The starting design is a 94-residue helical minibinder set against a putative PhzA/B-like protein from Stappiaceae, or possibly one domain of it.

Target: MTTQQPQLTDFAALLRKALGDALKPGSETLLDMVCDEIVFEFPYAPEGAIRRLDGKAALARYLPRVGKLVSLHTLALHQVTANADHSRFVVEFSCTGESKVTASRYDQDYISVIELRDGLISTYKDYWNPLVVLAAAGSTESLRQILQNEMQDER

Starting binder: NFFKYSSKVNALAFILYMFLGASEDPYEDIRRAAEFILIYYDLLVKKNGFKDLEDFREALEEAVKAVAEEEGLDEEELMEIAEELIEEIRKKLQ

Predicted complex (target, then binder):
């Protein structure tokens, strides 16, 4: 039995803490927390990237891929803001980690805008910094160099 | 498991993995990844230091072979997608 790398478990624990009693009791994993018709979005994804997953089955297919991309070292909840009836949350949190594929640092700040219906997540908007993702697809030094060259080449 | 490949190969593999699992068809997922690579080809070349299209082709072919092996996908089908991407890039560079 292996106990290595409980990163999705850590994310689920963060969400349970953030959403509290608004979640249906017994929601252990992220998939337990969502309704069948969930809409999961990546609003800051650049043109051409995946911007939306429709339905629980799509999310279940895609979630294991996150574990292949990034190794998370820390995950920190910063602030939770809810509307009056606790049907909508804004969750600010961050991670430190590294790309499993490129070994580049992956330190990300997140804002998640989450809507619940009947104690289950019905909409999840996953806002993240796309430049951090781009840097994770290679060396951070290369990105800095590209930006410096473009600024210097302008006449 | 990607540490045995060059940083160029790993950068392209990362992009392929960004798309895998987004749909029920992994080959369609890789075609979408190829379209993404086409859009950002100039940035990827500068970011990762690809010398020319042949350097890029070699890294891309190695990346698709690596992904096919790791994910149990048909290497020949992925290579066809890679060849189509290279041809589209060549047209763009004219």
């Amino acid at each position: 039995m292996t106990t290595q790398q409980p990163q999705l478990t850590d994310f689920a624990a963060l969400l349970r803490k953030a959403l509290g009693d608004a979640l249906k009791p017994g929601s252990e994993t992220l998939l337990d927390m969502v309704c069948d018709e969930i809409v999961f979005e990546f609003p800051y994804a650049p043109e051409g990237a995946i911007r939306r997953l429709d339905g629980k089955a799509a999310l279940a297919r895609y979630l294991p891929r996150v574990g292949k991309l990034v190794s998370l070292h820390t995950l920190a909840l910063h602030q939770v803001t809810a509307n009056a009836d606790h049907s909508r949350f804004v969750v600010e949190f961050s991670c430190t980690g590294e790309s499993k594929v490129t070994a580049s640092r992956y330190d990300q700040d997140y804002i998640s805008v989450i809507e619940l219906r009947d104690g289950l997540i019905s909409t999840y908007k996953d806002y993240w910094n796309p430049l951090v993702v781009l840097a994770a697809a290679g060396s951070t030094e290369s990105l800095r160099q590209i930006l410096q060259n473009e600024m210097q080449d302008e006449r | 498991n990607f540490f045995k490949y060059s940083s160029k190969v790993n950068a392209l593999a990362f992009i392929l993995y960004m798309f895998l699992g987004a749909s029920e068809d992994p080959y369609e997922d890789i075609r979408r990844a190829a379209e993404f690579i086409l859009i950002y080809y100039d940035l990827l070349v500068k970011k990762n230091g690809f010398k020319d299209l042949e350097d890029f082709r070699e890294a891309l072919e190695e990346a698709v072979k690596a992904v096919a092996e790791e994910e149990g996908l048909d290497e020949e089908e992925l290579m066809e997608i890679a060849e189509e991407l290279i041809e589209e890039i060549r047209k763009k560079l004219q």

On binder helix 1, F14 rests against target L69, V101, A136 and A137, and F19 covers target G48, A49 and I50. The backbone from binder M18 to S23 hydrogen-bonds to target R61, Y62 and R65. Helix 2 runs past the target's P46–A49 loop to L134 and I146, while binder E71 on helix 3 pairs with target R65 and K68. All structures and binding effects here come from calculation, not experiment.

## Variant 1: A22L+F36W+K46R

A22L+F36W+K46R is predicted to impair binding severely, leaving no reliable pose. In the parent sequence, A22 fits against target I50 and Y62, F36 lies on target P46, G48 and A49, and K46 pairs with target E150. All three replacements are larger, so crowding is plausible.

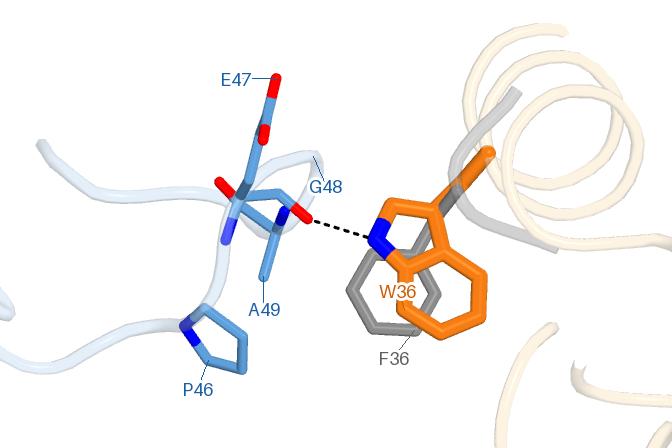
F36W near target P46–A49, with the old side chain gray, the new one orange and target residues blue. The close-ups each come from a single predicted structure, whose polar contacts are dashed; the description keeps to bonds found in a majority of the models.

## Variant 2: G21T

G21T alone is predicted to impair binding sharply, and no dependable pose remains. The glycine backbone hydrogen-bonds to target R61. A β-branched threonine may lack the room or backbone freedom this loop needs.

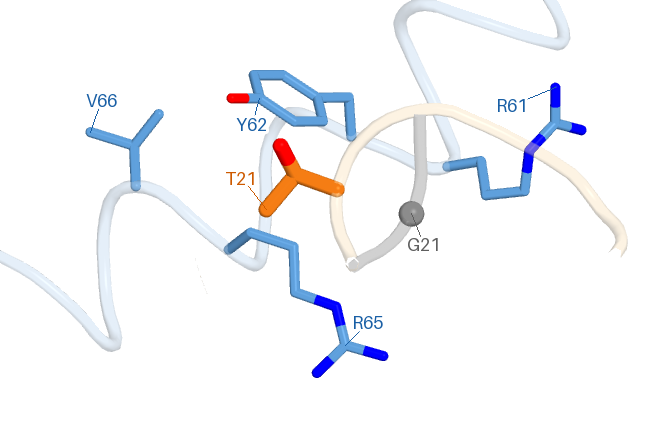
G21T laid onto the parent's pose, near target R61, Y62 and R65.

## Variant 3: F19I+F36L+K47H

With F19I+F36L+K47H, predicted binding is greatly impaired and the pose becomes uncertain. Both aromatic rings over target G48 and A49 are removed, along with a lysine that lies against target L134 and I146. Any of these losses could be responsible.

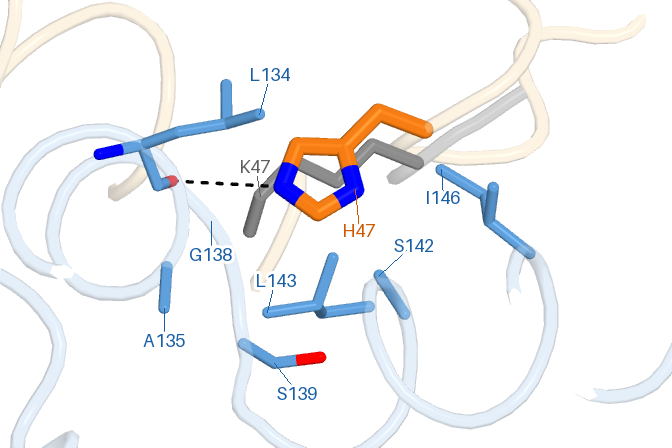
K47H near target L134, S142 and I146.

## Variant 4: F14I

F14I is predicted to impair binding heavily, with no trustworthy pose. The phenylalanine spans target L69, V101, A136 and A137. Isoleucine is also hydrophobic, but probably too short and branched to fill that space.

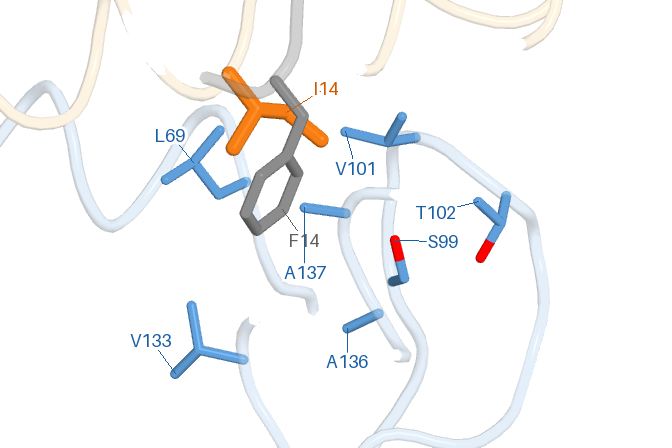
F14I among target L69, V101, A136 and A137.

## Variant 5: F14V+G21F+N48T

A large impairment of binding is predicted for F14V+G21F+N48T, which finds no convincing pose. Binder N48 only grazes target A137 and G138. The other two mutations are likelier causes, since both positions have already proved sensitive on their own.

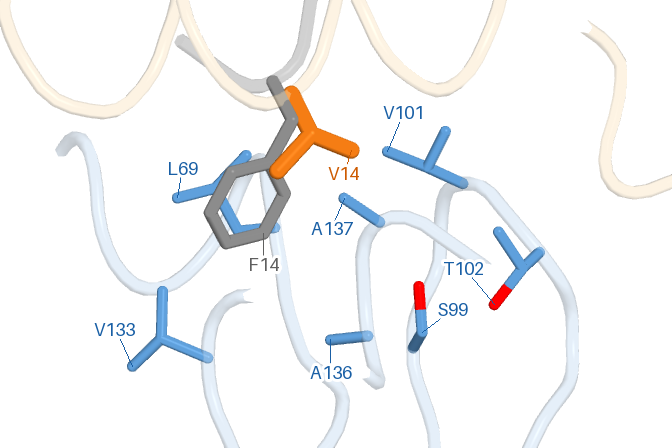
F14V among target L69, V101, A136 and A137.

## Variant 6: Y40H

Y40H is predicted to improve binding and becomes the parent sequence. Histidine keeps the tyrosine's hydrogen bond to the backbone of target E47 but no longer packs against that residue, and binder K47 loses contact with target I146. The smaller ring evidently suffices for the bond, though these contacts do not explain the gain.

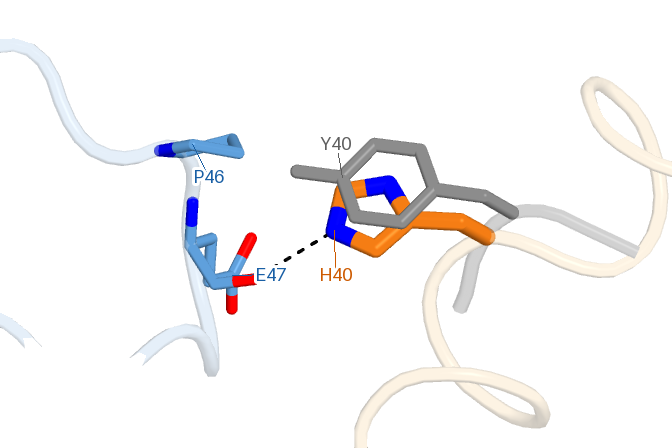
Y40H beside target P46 and E47.

## Variant 7: H40P+K46T+E71K

H40P+K46T+E71K is predicted to impair binding drastically, and its placement is unresolved. Proline cannot donate the hydrogen bond to target E47 and may bend helix 2. Threonine shortens the side chain reaching target I146, while binder K71 reverses the charge that pairs with target R65 and K68.

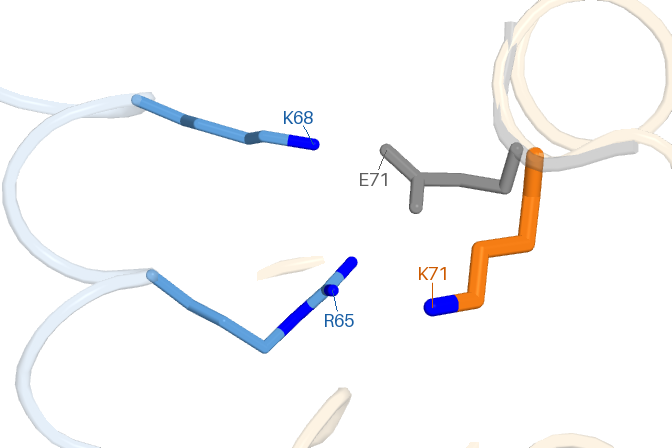
E71K laid onto the parent's pose, beside target R65 and K68.

## Variant 8: Y17F+F36Y+K47M

Y17F+F36Y+K47M is predicted to improve binding, and all three mutations carry forward. Binder F17 still meets target L69, and Y36 keeps target G48 and A49 while losing P46. Binder M47 stays against target L134, without the earlier hydrogen bonds to target L134 and S142. Less polar side chains may suit these leucines, but no mutation is isolated.

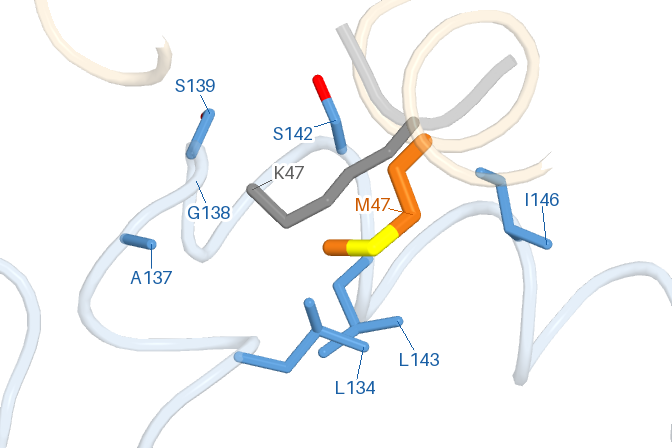
K47M near target L134, S139, S142 and I146.

## Variant 9: L20D+R32H+L43R

For L20D+R32H+L43R, binding is predicted to be strongly impaired, with no credible pose. Binder R32 hardly reaches target G48, and L43 has no consistent contact in this parent. The L20 backbone hydrogen-bonds to target R65, so aspartate might disturb that loop, but the cause is unclear.

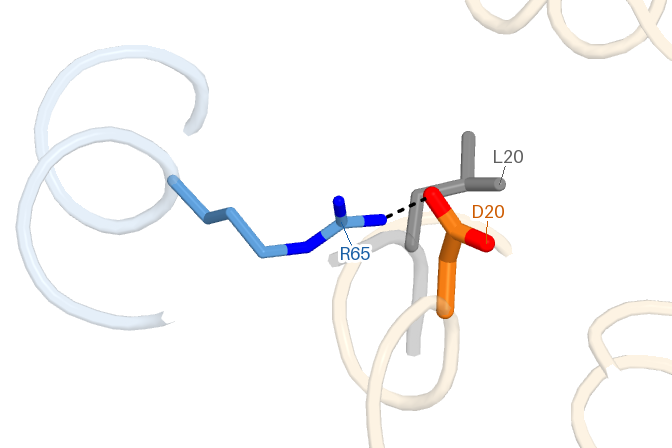
L20D beside target R65.

## Variant 10: S7P+I15F+Y36F

S7P+I15F+Y36F is predicted to improve binding and is the next parent sequence. Binder F15 reaches target L134 and A137, where isoleucine made no lasting contact. Binder position 7 stays off the interface, and the restored F36 still covers target G48 and A49. Binder N1 gains a hydrogen bond to the backbone of target K100 and F17 meets target K68, while F2 and F3 lose contacts with target V101–A103. The added hydrophobic packing is a plausible, unisolated contributor.

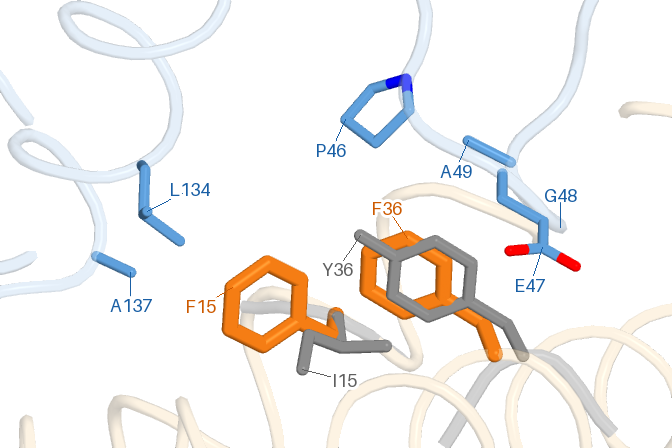
Y36F and I15F with target P46–A49, L134 and A137.

## Variant 11: A22R+E24D+F36Y

A22R+E24D+F36Y is predicted to impair binding badly, leaving the pose undefined. Binder Y36 was tolerated earlier, and E24 only brushes target R61. That casts suspicion on the long, charged arginine replacing an alanine tucked against target I50 and Y62.

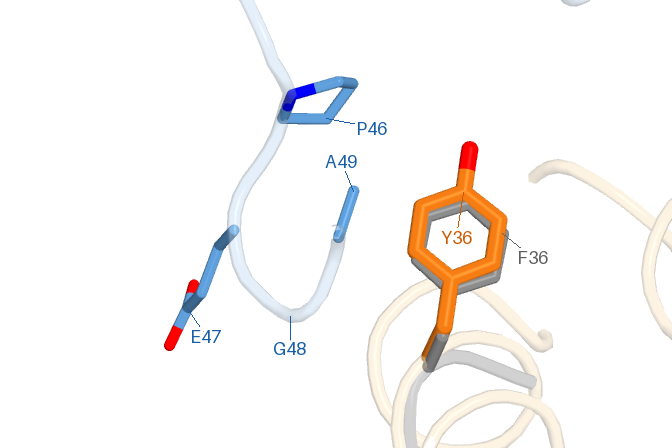
F36Y near target P46–A49.

## Variant 12: L20E+E24Y+I39V

L20E+E24Y+I39V brings a large predicted impairment of binding. Binder E20 forms salt bridges with target R65 and K68, Y24 leans on target R61, and V39 keeps the contact with target E47. However, the backbone hydrogen bonds from binder L20 to target R65 and from M18 to target Y62 disappear, as do contacts made by binder N1 and F17. The new ion pairs apparently cannot compensate.

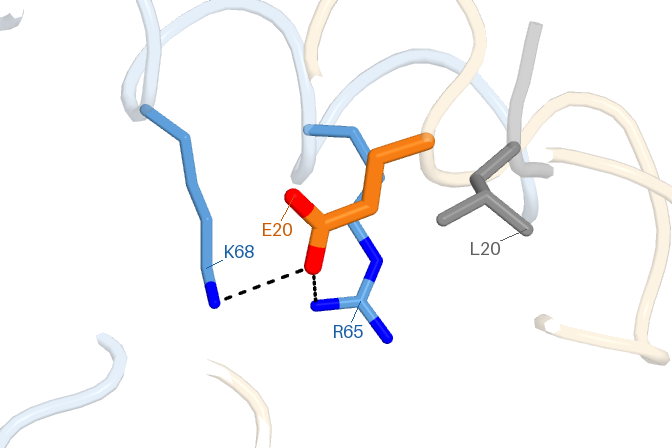
L20E beside target R65 and K68.

## Variant 13: F36I

On its own, F36I is predicted to impair binding severely, and no reliable pose is found. Target G48 and A49 offer little side-chain bulk, so a flat ring probably covers them better than a branched aliphatic group.

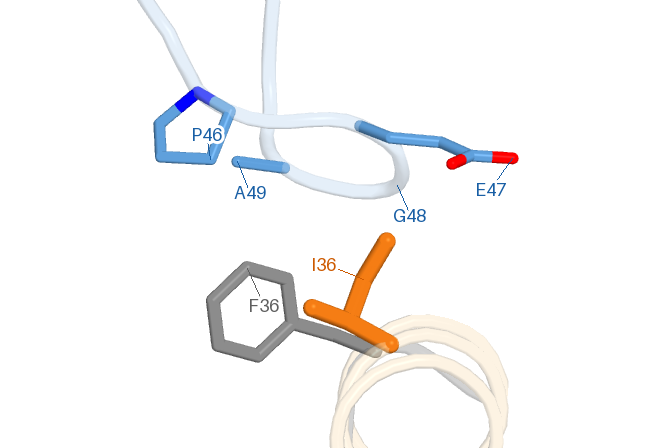
F36I laid onto the parent's pose, near target P46–A49.

## Variant 14: E71N

E71N is predicted to impair binding greatly. Salt bridges to target R65 and K68 give way to a hydrogen bond with R65, and neighboring binder E70 also loses its bridge to target K68. This basic patch appears to need the negative charge.

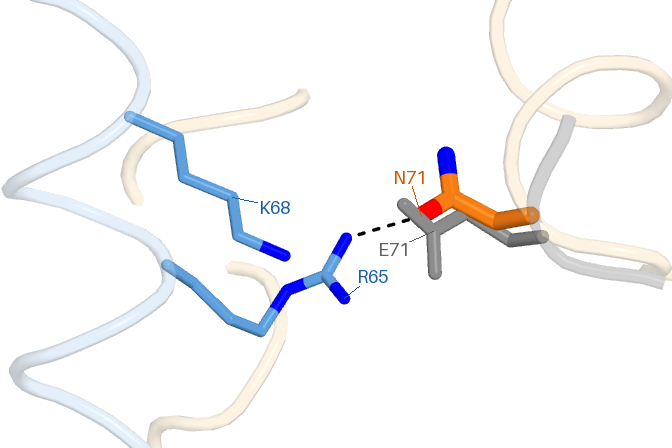
E71N beside target R65 and K68.

## Variant 15: N1H+H40N+M47E

N1H+H40N+M47E is predicted to impair binding. Binder H1 loses the hydrogen bond to target K100, while N40 keeps the one to target E47. Glutamate at binder position 47 hydrogen-bonds to target E141 and S142 but gives up methionine's packing on target L134 and I146. Binder K46 also loses target I146 and E150. Trading nonpolar contact for polar bonds may contribute.

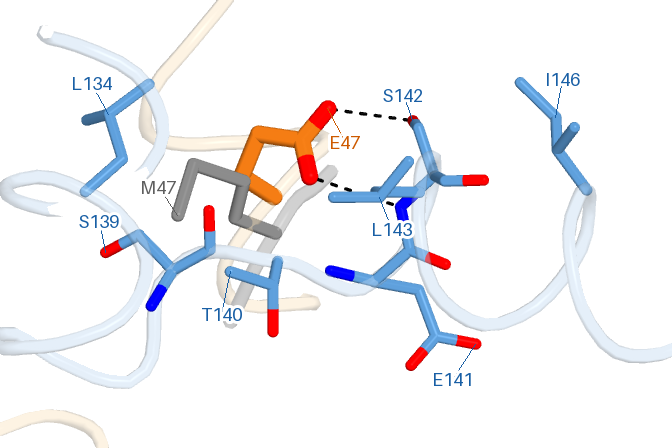
M47E near target L134, E141, S142 and I146.

## Variant 16: F19Y+K46M+E71K

Predicted binding is sharply impaired by F19Y+K46M+E71K, and the pose is indeterminate. Binder Y19 adds a hydroxyl to the ring covering target G48–I50, and M46 cannot form the salt bridge to target E150. Reversing binder E71's charge beside target R65 and K68 could be enough by itself, given variant 14.

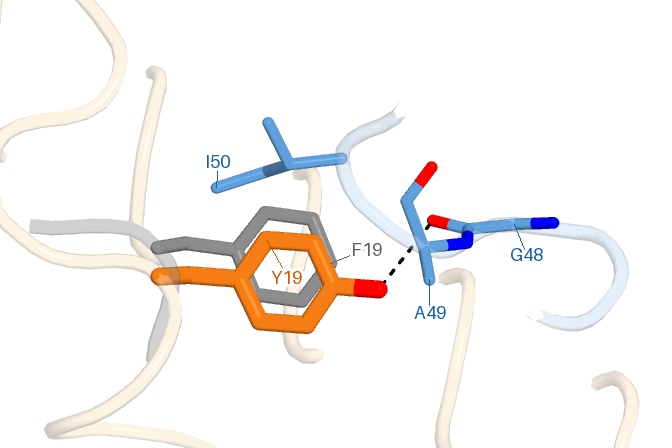
F19Y beside target G48, A49 and I50.

## Variant 17: E24R+L43M+E71Q

E24R+L43M+E71Q is predicted to impair binding heavily. Binder Q71 has glutamate's length but replaces its salt bridges with a hydrogen bond to target R65. Binder R24 brings like charge close to target R61, which loses its bond to the binder G21 backbone. Binder M43, like leucine, only skims target L134 and I146. The charge changes are the likelier causes.

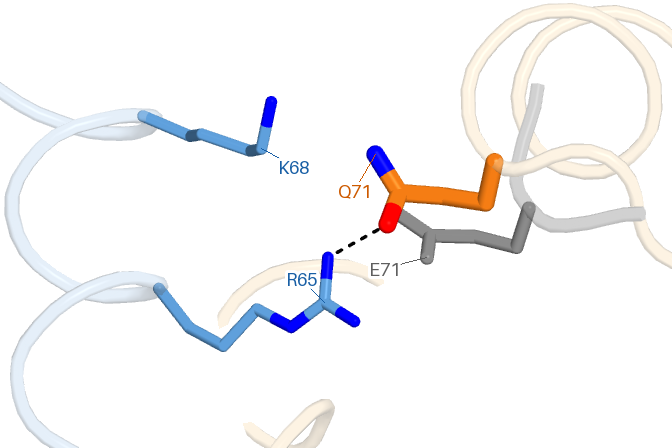
E71Q beside target R65 and K68.

## The resulting design

The best design is variant 10, which differs from the start by S7P+I15F+Y17F+Y40H+K47M. It is predicted to bind far better, with a confidently modelled interface.

Final binder: NFFKYSPKVNALAFFLFMFLGASEDPYEDIRRAAEFILIHYDLLVKMNGFKDLEDFREALEEAVKAVAEEEGLDEEELMEIAEELIEEIRKKLQ

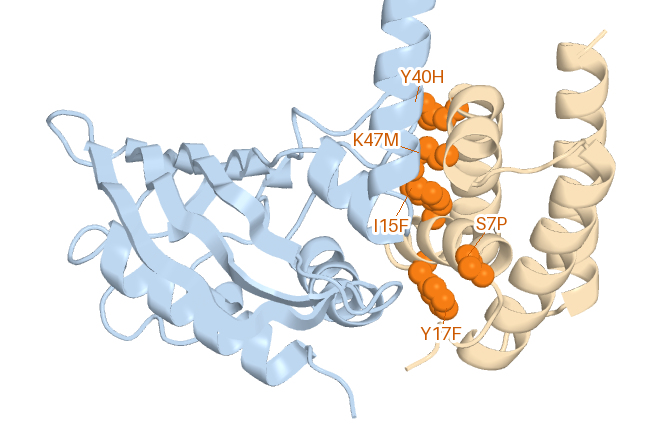
The final complex, with the target pale blue, the binder pale orange and side chains that differ from the start as orange spheres.

## What this target wants

The predictions favor aromatic rings at binder position 14, against target L69, V101, A136 and A137, and at position 36, over target G48 and A49. They also favor glycine at binder position 21, in the loop whose backbone binds target R61, Y62 and R65, and glutamate at 71, facing target R65 and K68. Single mutations support each of these, as well as histidine over tyrosine at binder position 40, bonded to the backbone of target E47.

Less directly, they favor binder F15 and M47 on the hydrophobic surface around target L134, F19 and a small A22 near target I50, and K46 paired with target E150. They disfavor branched aliphatic replacements for F14 or F36, added bulk at binder positions 21 and 22, and removal or reversal of the charge at 71. New salt bridges offer no assured gain when backbone hydrogen bonds are lost alongside them.